# Mutating a minibinder against an LpdD-like protein

The target is an LpdD-like chaperone-like domain-containing protein from Desulfovibrionaceae, or possibly one domain of it.

Target sequence: MIRIEKTTARFTLIMTIERMGKDFNVSFYGGDEPHIGAVALAVPHAGLSDHAKVDSSVSLLTVCGHKEDELARKISYALATTFNCTVSVACGIHLDSATPQEIKDVLEAADELLAQVVRELS

Starting minibinder, 84 residues: REFVFYSEEDLVNPEEIDPDDEEEIRRLLELAEEIRQRNPVYRYYREGIDTYYYYYRDGDEDRVLVFEIDEDGDILNVYIYRIR

Predicted structure:
């Protein structure tokens, strides 16, 4: 199990990765009220236009919220495509009265944590 | 300048701090608290080891103070790197 965190003055975001054989079970949560707002399952397959590339199909279950859907999909797709394995992601991040800049900061932190996880798993 | 979580290839010229040097460790923990007040802090956990990354600027050089801590809370290793 790997856990990686970023803590700023405004929020803490947490990403955890558990191996399930070749596959990954991922959680991504934080902010003022961590929860589960979306769950994504990415399944790898050969790319349609370039069969040498790995692509992935994502199934999404949503509880509510807009950014968790996007994040769960992005993280599951990125990991499944990169490592050619099945990936589940449960995501829930909430910032009370979030400003557009704070939302942008969360999205940038998510990209940063995902990039580091990719390096650690490689 | 905004700090990000740097990859290991960007961390150079490690200074290794003796974790049994109580005076120096106390000084570095105070520095870490100062850094936390102003900059993002990163934590990485794997296999019973917590690693904390405190990024700061020292003059015109960017640096990172790194603590490796075991599951009992004991400091295993302390490093200071320059960031390339």

The site combines a target strand, Ile2 to Thr7, with a helical face running from Glu108 to Glu120. The binder's second strand pairs with the target strand through backbone hydrogen bonds from Val41, Arg43 and Tyr45, while its N-terminal loop lies against the helix. All complexes here are computed models, and all binding outcomes are predictions, not measurements.

## The N-terminal loop and the second strand

Trial 1. True or false: mutating binder loop residue Phe5 to Asn changes predicted binding very little.

Result: True, and the starting design stays the running best. Phe5 rests against target Ile4, Glu112 and Gln116, with backbone hydrogen bonds to Glu112 and Arg119, whereas Asn only grazes the helix. Binder Ser7 also leaves target Arg119, but binder Glu2 and Val4 gain helix contacts that may compensate.

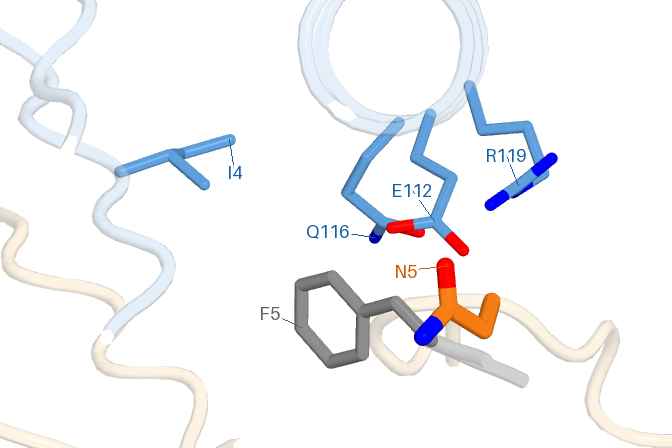
Phe5 to Asn, with the old side chain gray, the new one orange, and target Ile4, Glu112, Gln116 and Arg119 blue. These views use one predicted model apiece and draw its polar contacts as dashes; only those that persist from model to model count as bonds in the text.

Trial 2. Is Tyr44 to Ile, on the binder's second strand, a mutation I'd regret ordering?

Result: No, predicted binding improves greatly, and this becomes the running best. Tyr44 touches target Ile2, Ile4 and Glu120, hydrogen-bonding to the last. Ile sits against target Ile4, Gln116 and Glu120, and binder Arg46 gains a salt bridge to Glu120. The smaller hydrophobic side chain may free that carboxylate for pairing, outweighing binder Phe5's lost contacts with target Glu112.

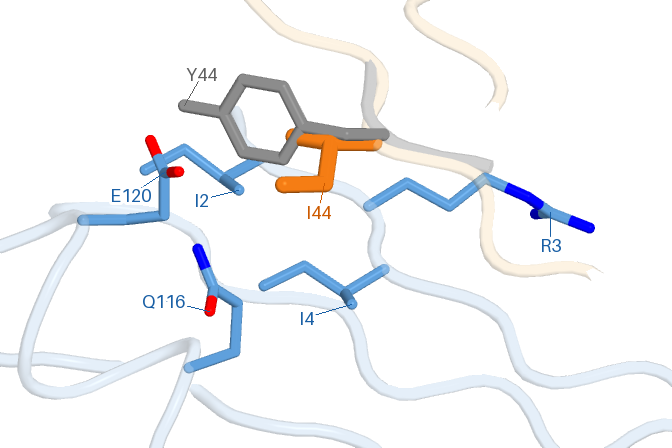
Tyr44 to Ile beside target Ile2, Ile4, Gln116 and Glu120.

Trial 3. Which way does predicted affinity move with Phe3 to Tyr in the binder's loop?

Result: Downward. Either ring only brushes target Glu112. The cost may be indirect, since binder Phe5 loses its backbone hydrogen bond to target Arg119 and binder Tyr42 loses its packing against Glu112.

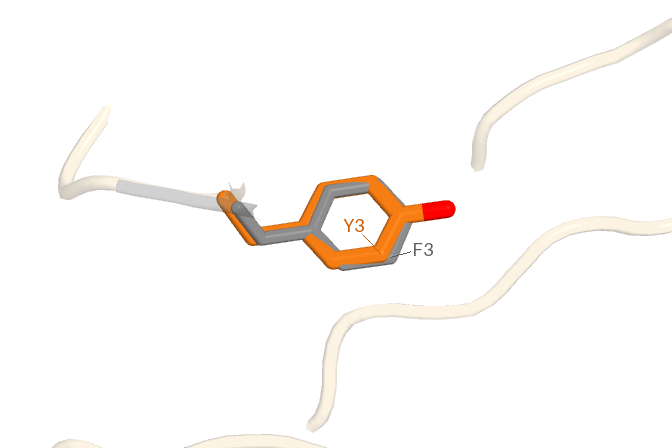
Phe3 to Tyr in the binder.

Trial 4. True or false: Glu47 to Leu, in the loop after the binder's second strand, leaves modeled binding much the same.

Result: False; modeled binding deteriorates sharply. Glu47 scarcely reaches target Met1, and the Leu variant cannot be placed reliably on the target. So slight a contact does not explain the loss.

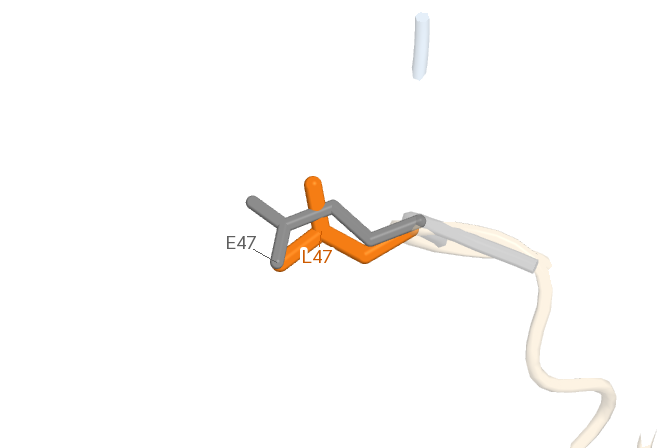
Glu47 to Leu, overlaid on the earlier design's pose.

Trial 5. Would I regret ordering Phe3 to His in the binder's loop?

Result: Probably; predicted binding gets worse. A glancing contact with target Glu112 gives way to one with Arg119. As with Tyr here, binder Phe5 loses its backbone hydrogen bond to Arg119, suggesting that Phe3 helps position the loop.

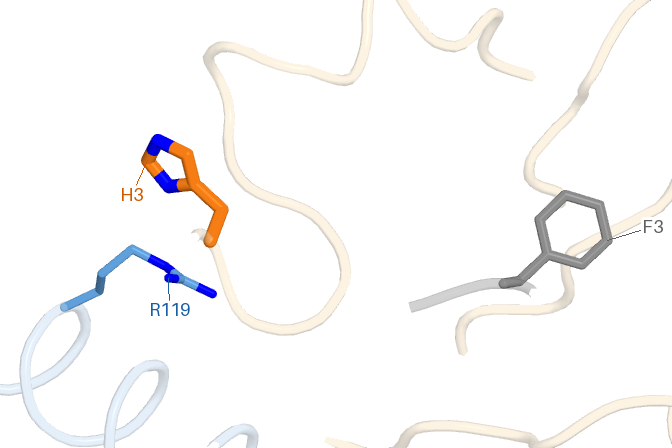
Phe3 to His near target Arg119, overlaid in the variant's pose.

Trial 6. Where does predicted affinity go with Tyr42 to Leu on the binder's second strand?

Result: Far downward. Tyr42 both lies against and hydrogen-bonds to target Lys6 and Glu112, bridging strand and helix. Leu's side chain cannot form those bonds, which may be why the binder adopts another pose, with Leu against target Leu61.

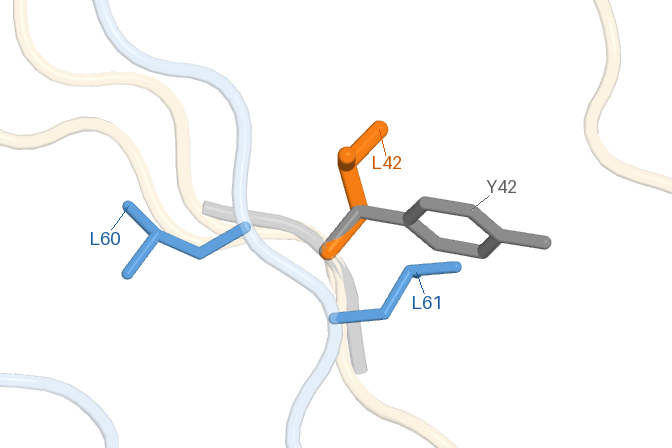
Tyr42 to Leu near target Leu60 and Leu61, overlaid in the variant's pose.

Trial 7. True or false: compared with the running best, binder Phe5 to Thr makes little difference to computed binding.

Result: False; computed binding deteriorates. Thr keeps the contact with target Gln116 and hydrogen-bonds to both Gln116 and Arg119, where Phe bonds to Arg119 through its backbone. Binder Ser7, however, loses its contact with Arg119, so the new bonds may come at the expense of the loop's fit.

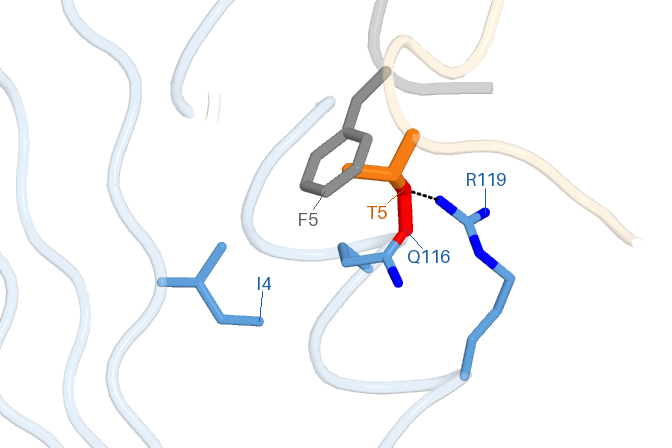
Phe5 to Thr with target Ile4, Gln116 and Arg119.

Trial 8. Is binder Tyr42 to Trp an order I'd regret?

Result: Probably; predicted binding gets much worse. Trp adds target Ile4 and Leu113 to its packing partners but loses Tyr's hydrogen bonds to Lys6 and Glu112. Binder Val4, Phe5 and Ser7 also lose helix contacts, as though the larger ring crowds the loop.

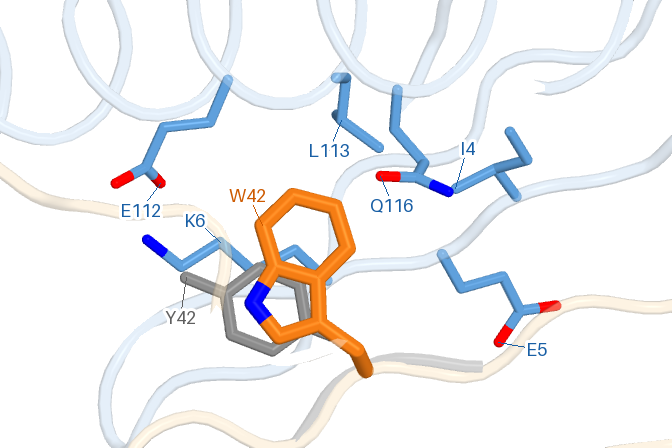
Tyr42 to Trp among target Ile4, Lys6, Glu112 and Leu113.

Trial 9. In which direction does binder Phe5 to Tyr move the expected affinity?

Result: Steeply downward. Tyr extends the packing from target Gln116 to Ala115 and Arg119, and hydrogen-bonds to Gln116 and Arg119. Meanwhile, binder Tyr42 stops resting against target Glu112. That disturbance may outweigh the gains, though the contacts hardly explain so large a drop.

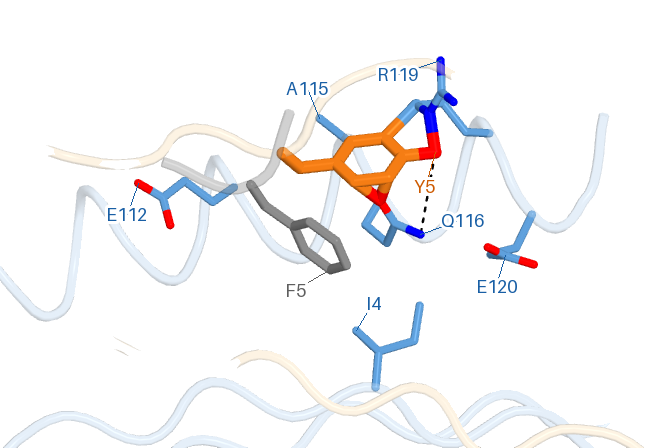
Phe5 to Tyr with target Glu112, Ala115, Gln116 and Arg119.

## The middle of the paired strand

Trial 10. True or false: binder Arg43 to Glu barely alters predicted binding.

Result: False; predicted binding deteriorates greatly. Arg43 sits near the like charge of target Arg3, but it lies along target Glu5 and forms a salt bridge with it. Glu would presumably repel Glu5. The binder relocates, with Glu43 pairing backbones with target Leu60 and forming a salt bridge to Arg73, close to the like charge of Asp69.

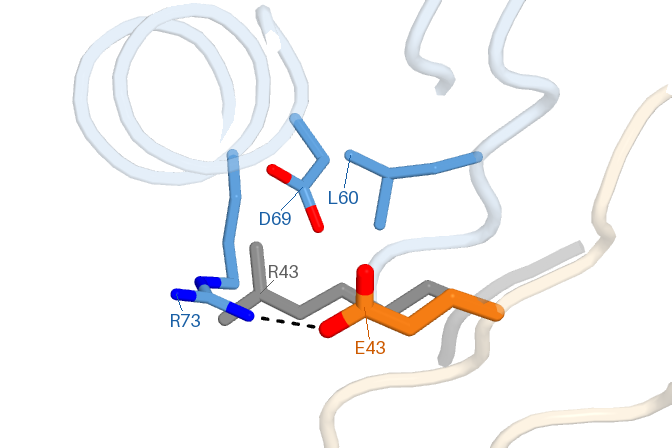
Arg43 to Glu near target Leu60, Asp69 and Arg73, overlaid in the variant's pose.

Trial 11. Binding-wise, would I regret ordering binder Tyr42 to Asn?

Result: Probably; predicted binding is far worse, and no dependable pose emerges. Asn can form hydrogen bonds, but it is likely too short to span target Lys6 and Glu112 as Tyr does.

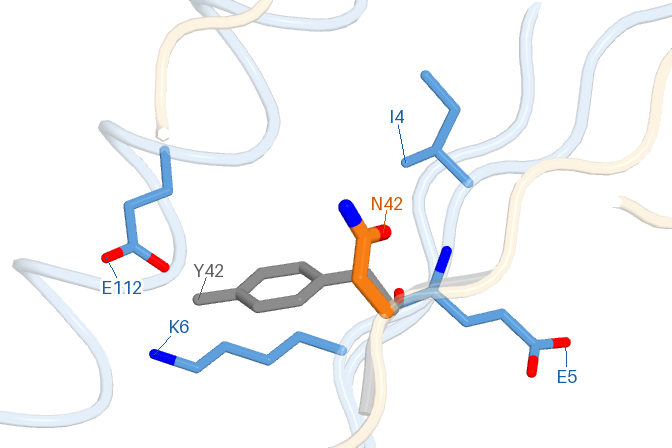
Tyr42 to Asn, overlaid on the earlier pose beside target Lys6 and Glu112.

## The fourth strand and the edge of the site

Trial 12. Which way does computed affinity move with Val64 to Ala on the binder's fourth strand?

Result: Upward, and Ala64 joins Ile44 in the running best. Neither Val nor Ala makes lasting contact with the target, but binder Phe5 now reaches target Leu113. The smaller side chain may let the binder settle differently, an indirect effect that the contacts cannot establish.

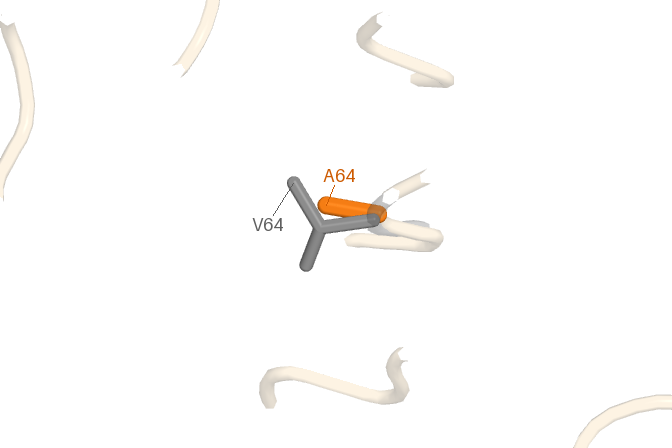
Val64 to Ala in the binder.

Trial 13. True or false: Pro40 to Thr, just before the binder's second strand, has little effect on modeled binding.

Result: False; modeled binding falls sharply. Both residues lie against target Lys6 and Thr8, although binder Phe5 loses its contact with target Leu113. Proline's constrained backbone may hold the entrance to the strand in shape.

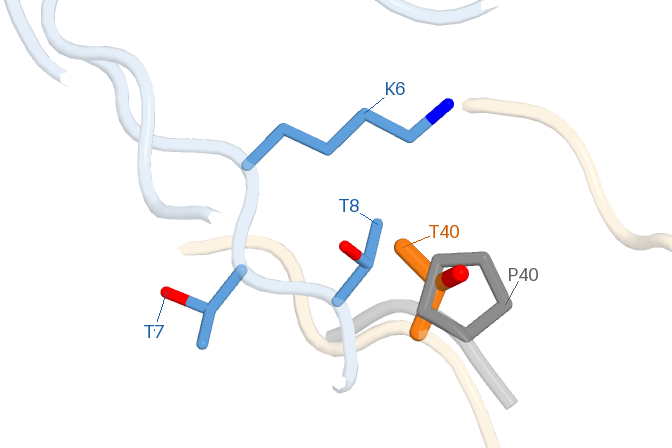
Pro40 to Thr beside target Lys6, Thr7 and Thr8.

## Side chains along the paired strand

Trial 14. Is binder Arg43 to Lys something I'd regret ordering?

Result: Not really; predicted binding is about the same, and the running best keeps Arg. Lys preserves the backbone hydrogen bond, packing and salt bridge with target Glu5, so either long cation seems to serve. Losing the close approach to target Arg3 brings no evident benefit.

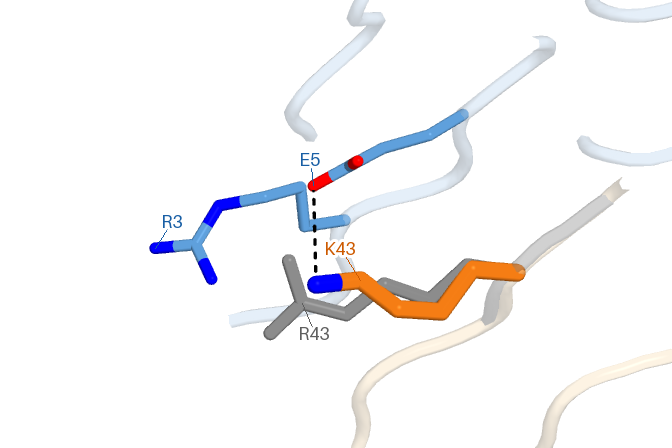
Arg43 to Lys with target Arg3 and Glu5.

Trial 15. Where does predicted affinity move with binder Ile44 to Val?

Result: Essentially nowhere, and Ile stays. Val keeps the contact with target Ile4 but gives up Gln116 and Glu120, and binder Phe5 leaves target Leu113. A new hydrogen bond from binder Arg46 to the backbone of target Glu120 may offset these losses.

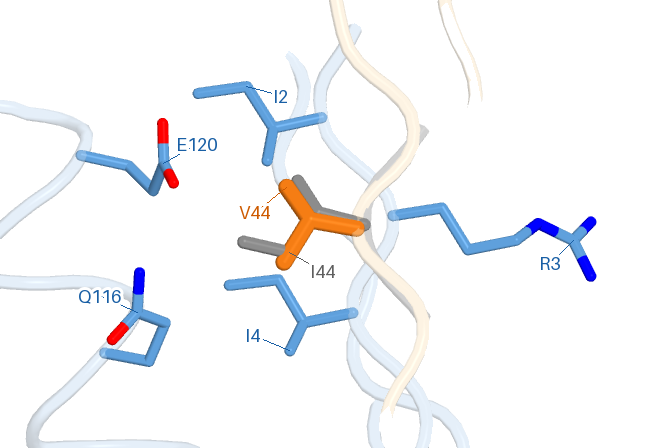
Ile44 to Val beside target Ile4, Gln116 and Glu120.

Trial 16. True or false: binder Tyr42 to Ala changes expected binding very little.

Result: False; expected binding deteriorates severely, and the binder has no reliable placement. A methyl group presumably cannot replace the ring and hydroxyl that engage target Lys6 and Glu112.

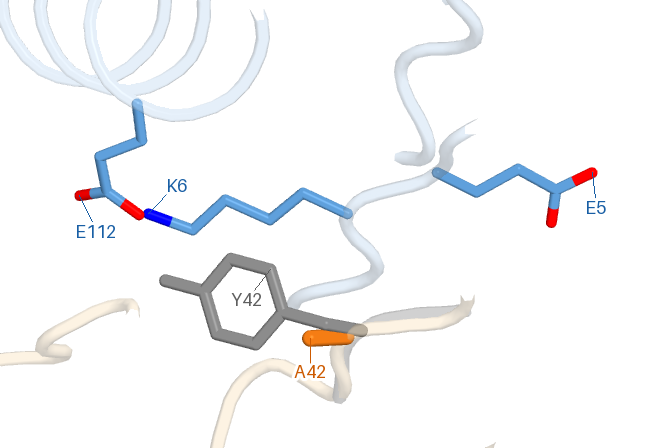
Tyr42 to Ala, overlaid on the earlier pose beside target Glu5, Lys6 and Glu112.

Trial 17. Would I be sorry to have ordered binder Arg43 to Asn?

Result: Probably; predicted binding gets far worse. Asn pairs with and lies against target Leu60 in a different pose. Since a neutral residue also displaces the binder while Lys does not, the salt bridge to target Glu5 appears important.

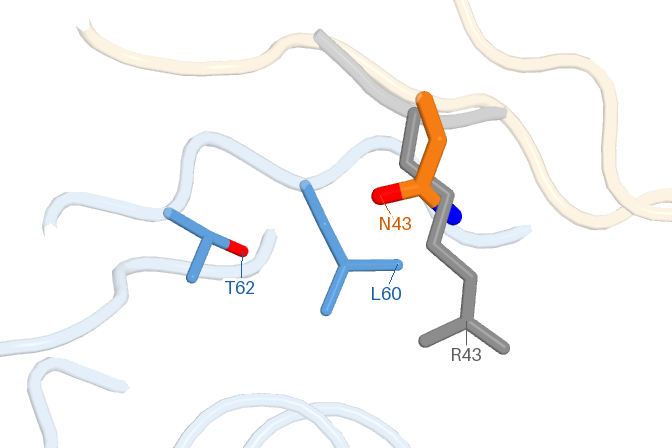
Arg43 to Asn near target Leu60 and Thr62, overlaid in the variant's pose.

Trial 18. In which direction does modeled affinity move with binder Tyr42 to His?

Result: Sharply downward. The pose changes, and His meets target Leu61 instead of Lys6 and Glu112. Although aromatic and polar, His probably lacks the reach of Tyr.

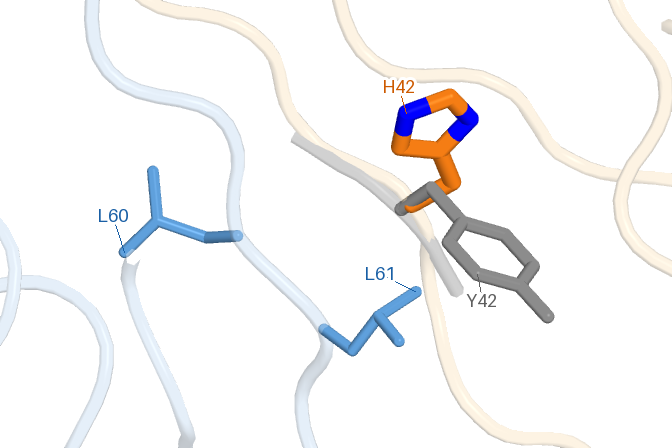
Tyr42 to His near target Leu60 and Leu61, overlaid in the variant's pose.

## The whole interface

The best design carries Tyr44 to Ile and Val64 to Ala, and it is predicted to bind far better than the starting design.

Final sequence: REFVFYSEEDLVNPEEIDPDDEEEIRRLLELAEEIRQRNPVYRIYREGIDTYYYYYRDGDEDRALVFEIDEDGDILNVYIYRIR

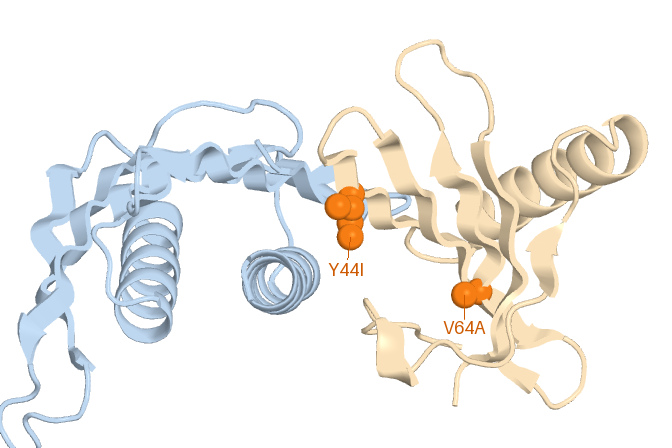
The final complex, with the target pale blue, the binder pale orange, and the mutated side chains Ile44 and Ala64 as orange spheres.

The predictions favor a binder strand that pairs with target Arg3, Glu5 and Thr7, preceded by Pro at binder position 40. They favor Tyr at 42 to bridge target Lys6 and Glu112, and Arg or Lys at 43 to meet target Glu5. Binder position 44 is best filled by a compact, branched hydrophobic residue, Ile or Val, against target Ile4, with binder Arg46 pairing with target Glu120.

Along the helix, the predictions favor keeping binder Phe3 and Phe5, although Asn at 5 is tolerated in the starting design. Away from direct contact, they prefer Ala to Val at binder position 64.

The binder mutations to avoid, by these predictions, are Leu, Trp, Asn, Ala or His at 42, Glu or Asn at 43, Thr at 40, Leu at 47, Tyr or His at 3, and Thr or Tyr at 5. Extra local contacts do not ensure better predicted binding, especially when neighboring residues lose theirs.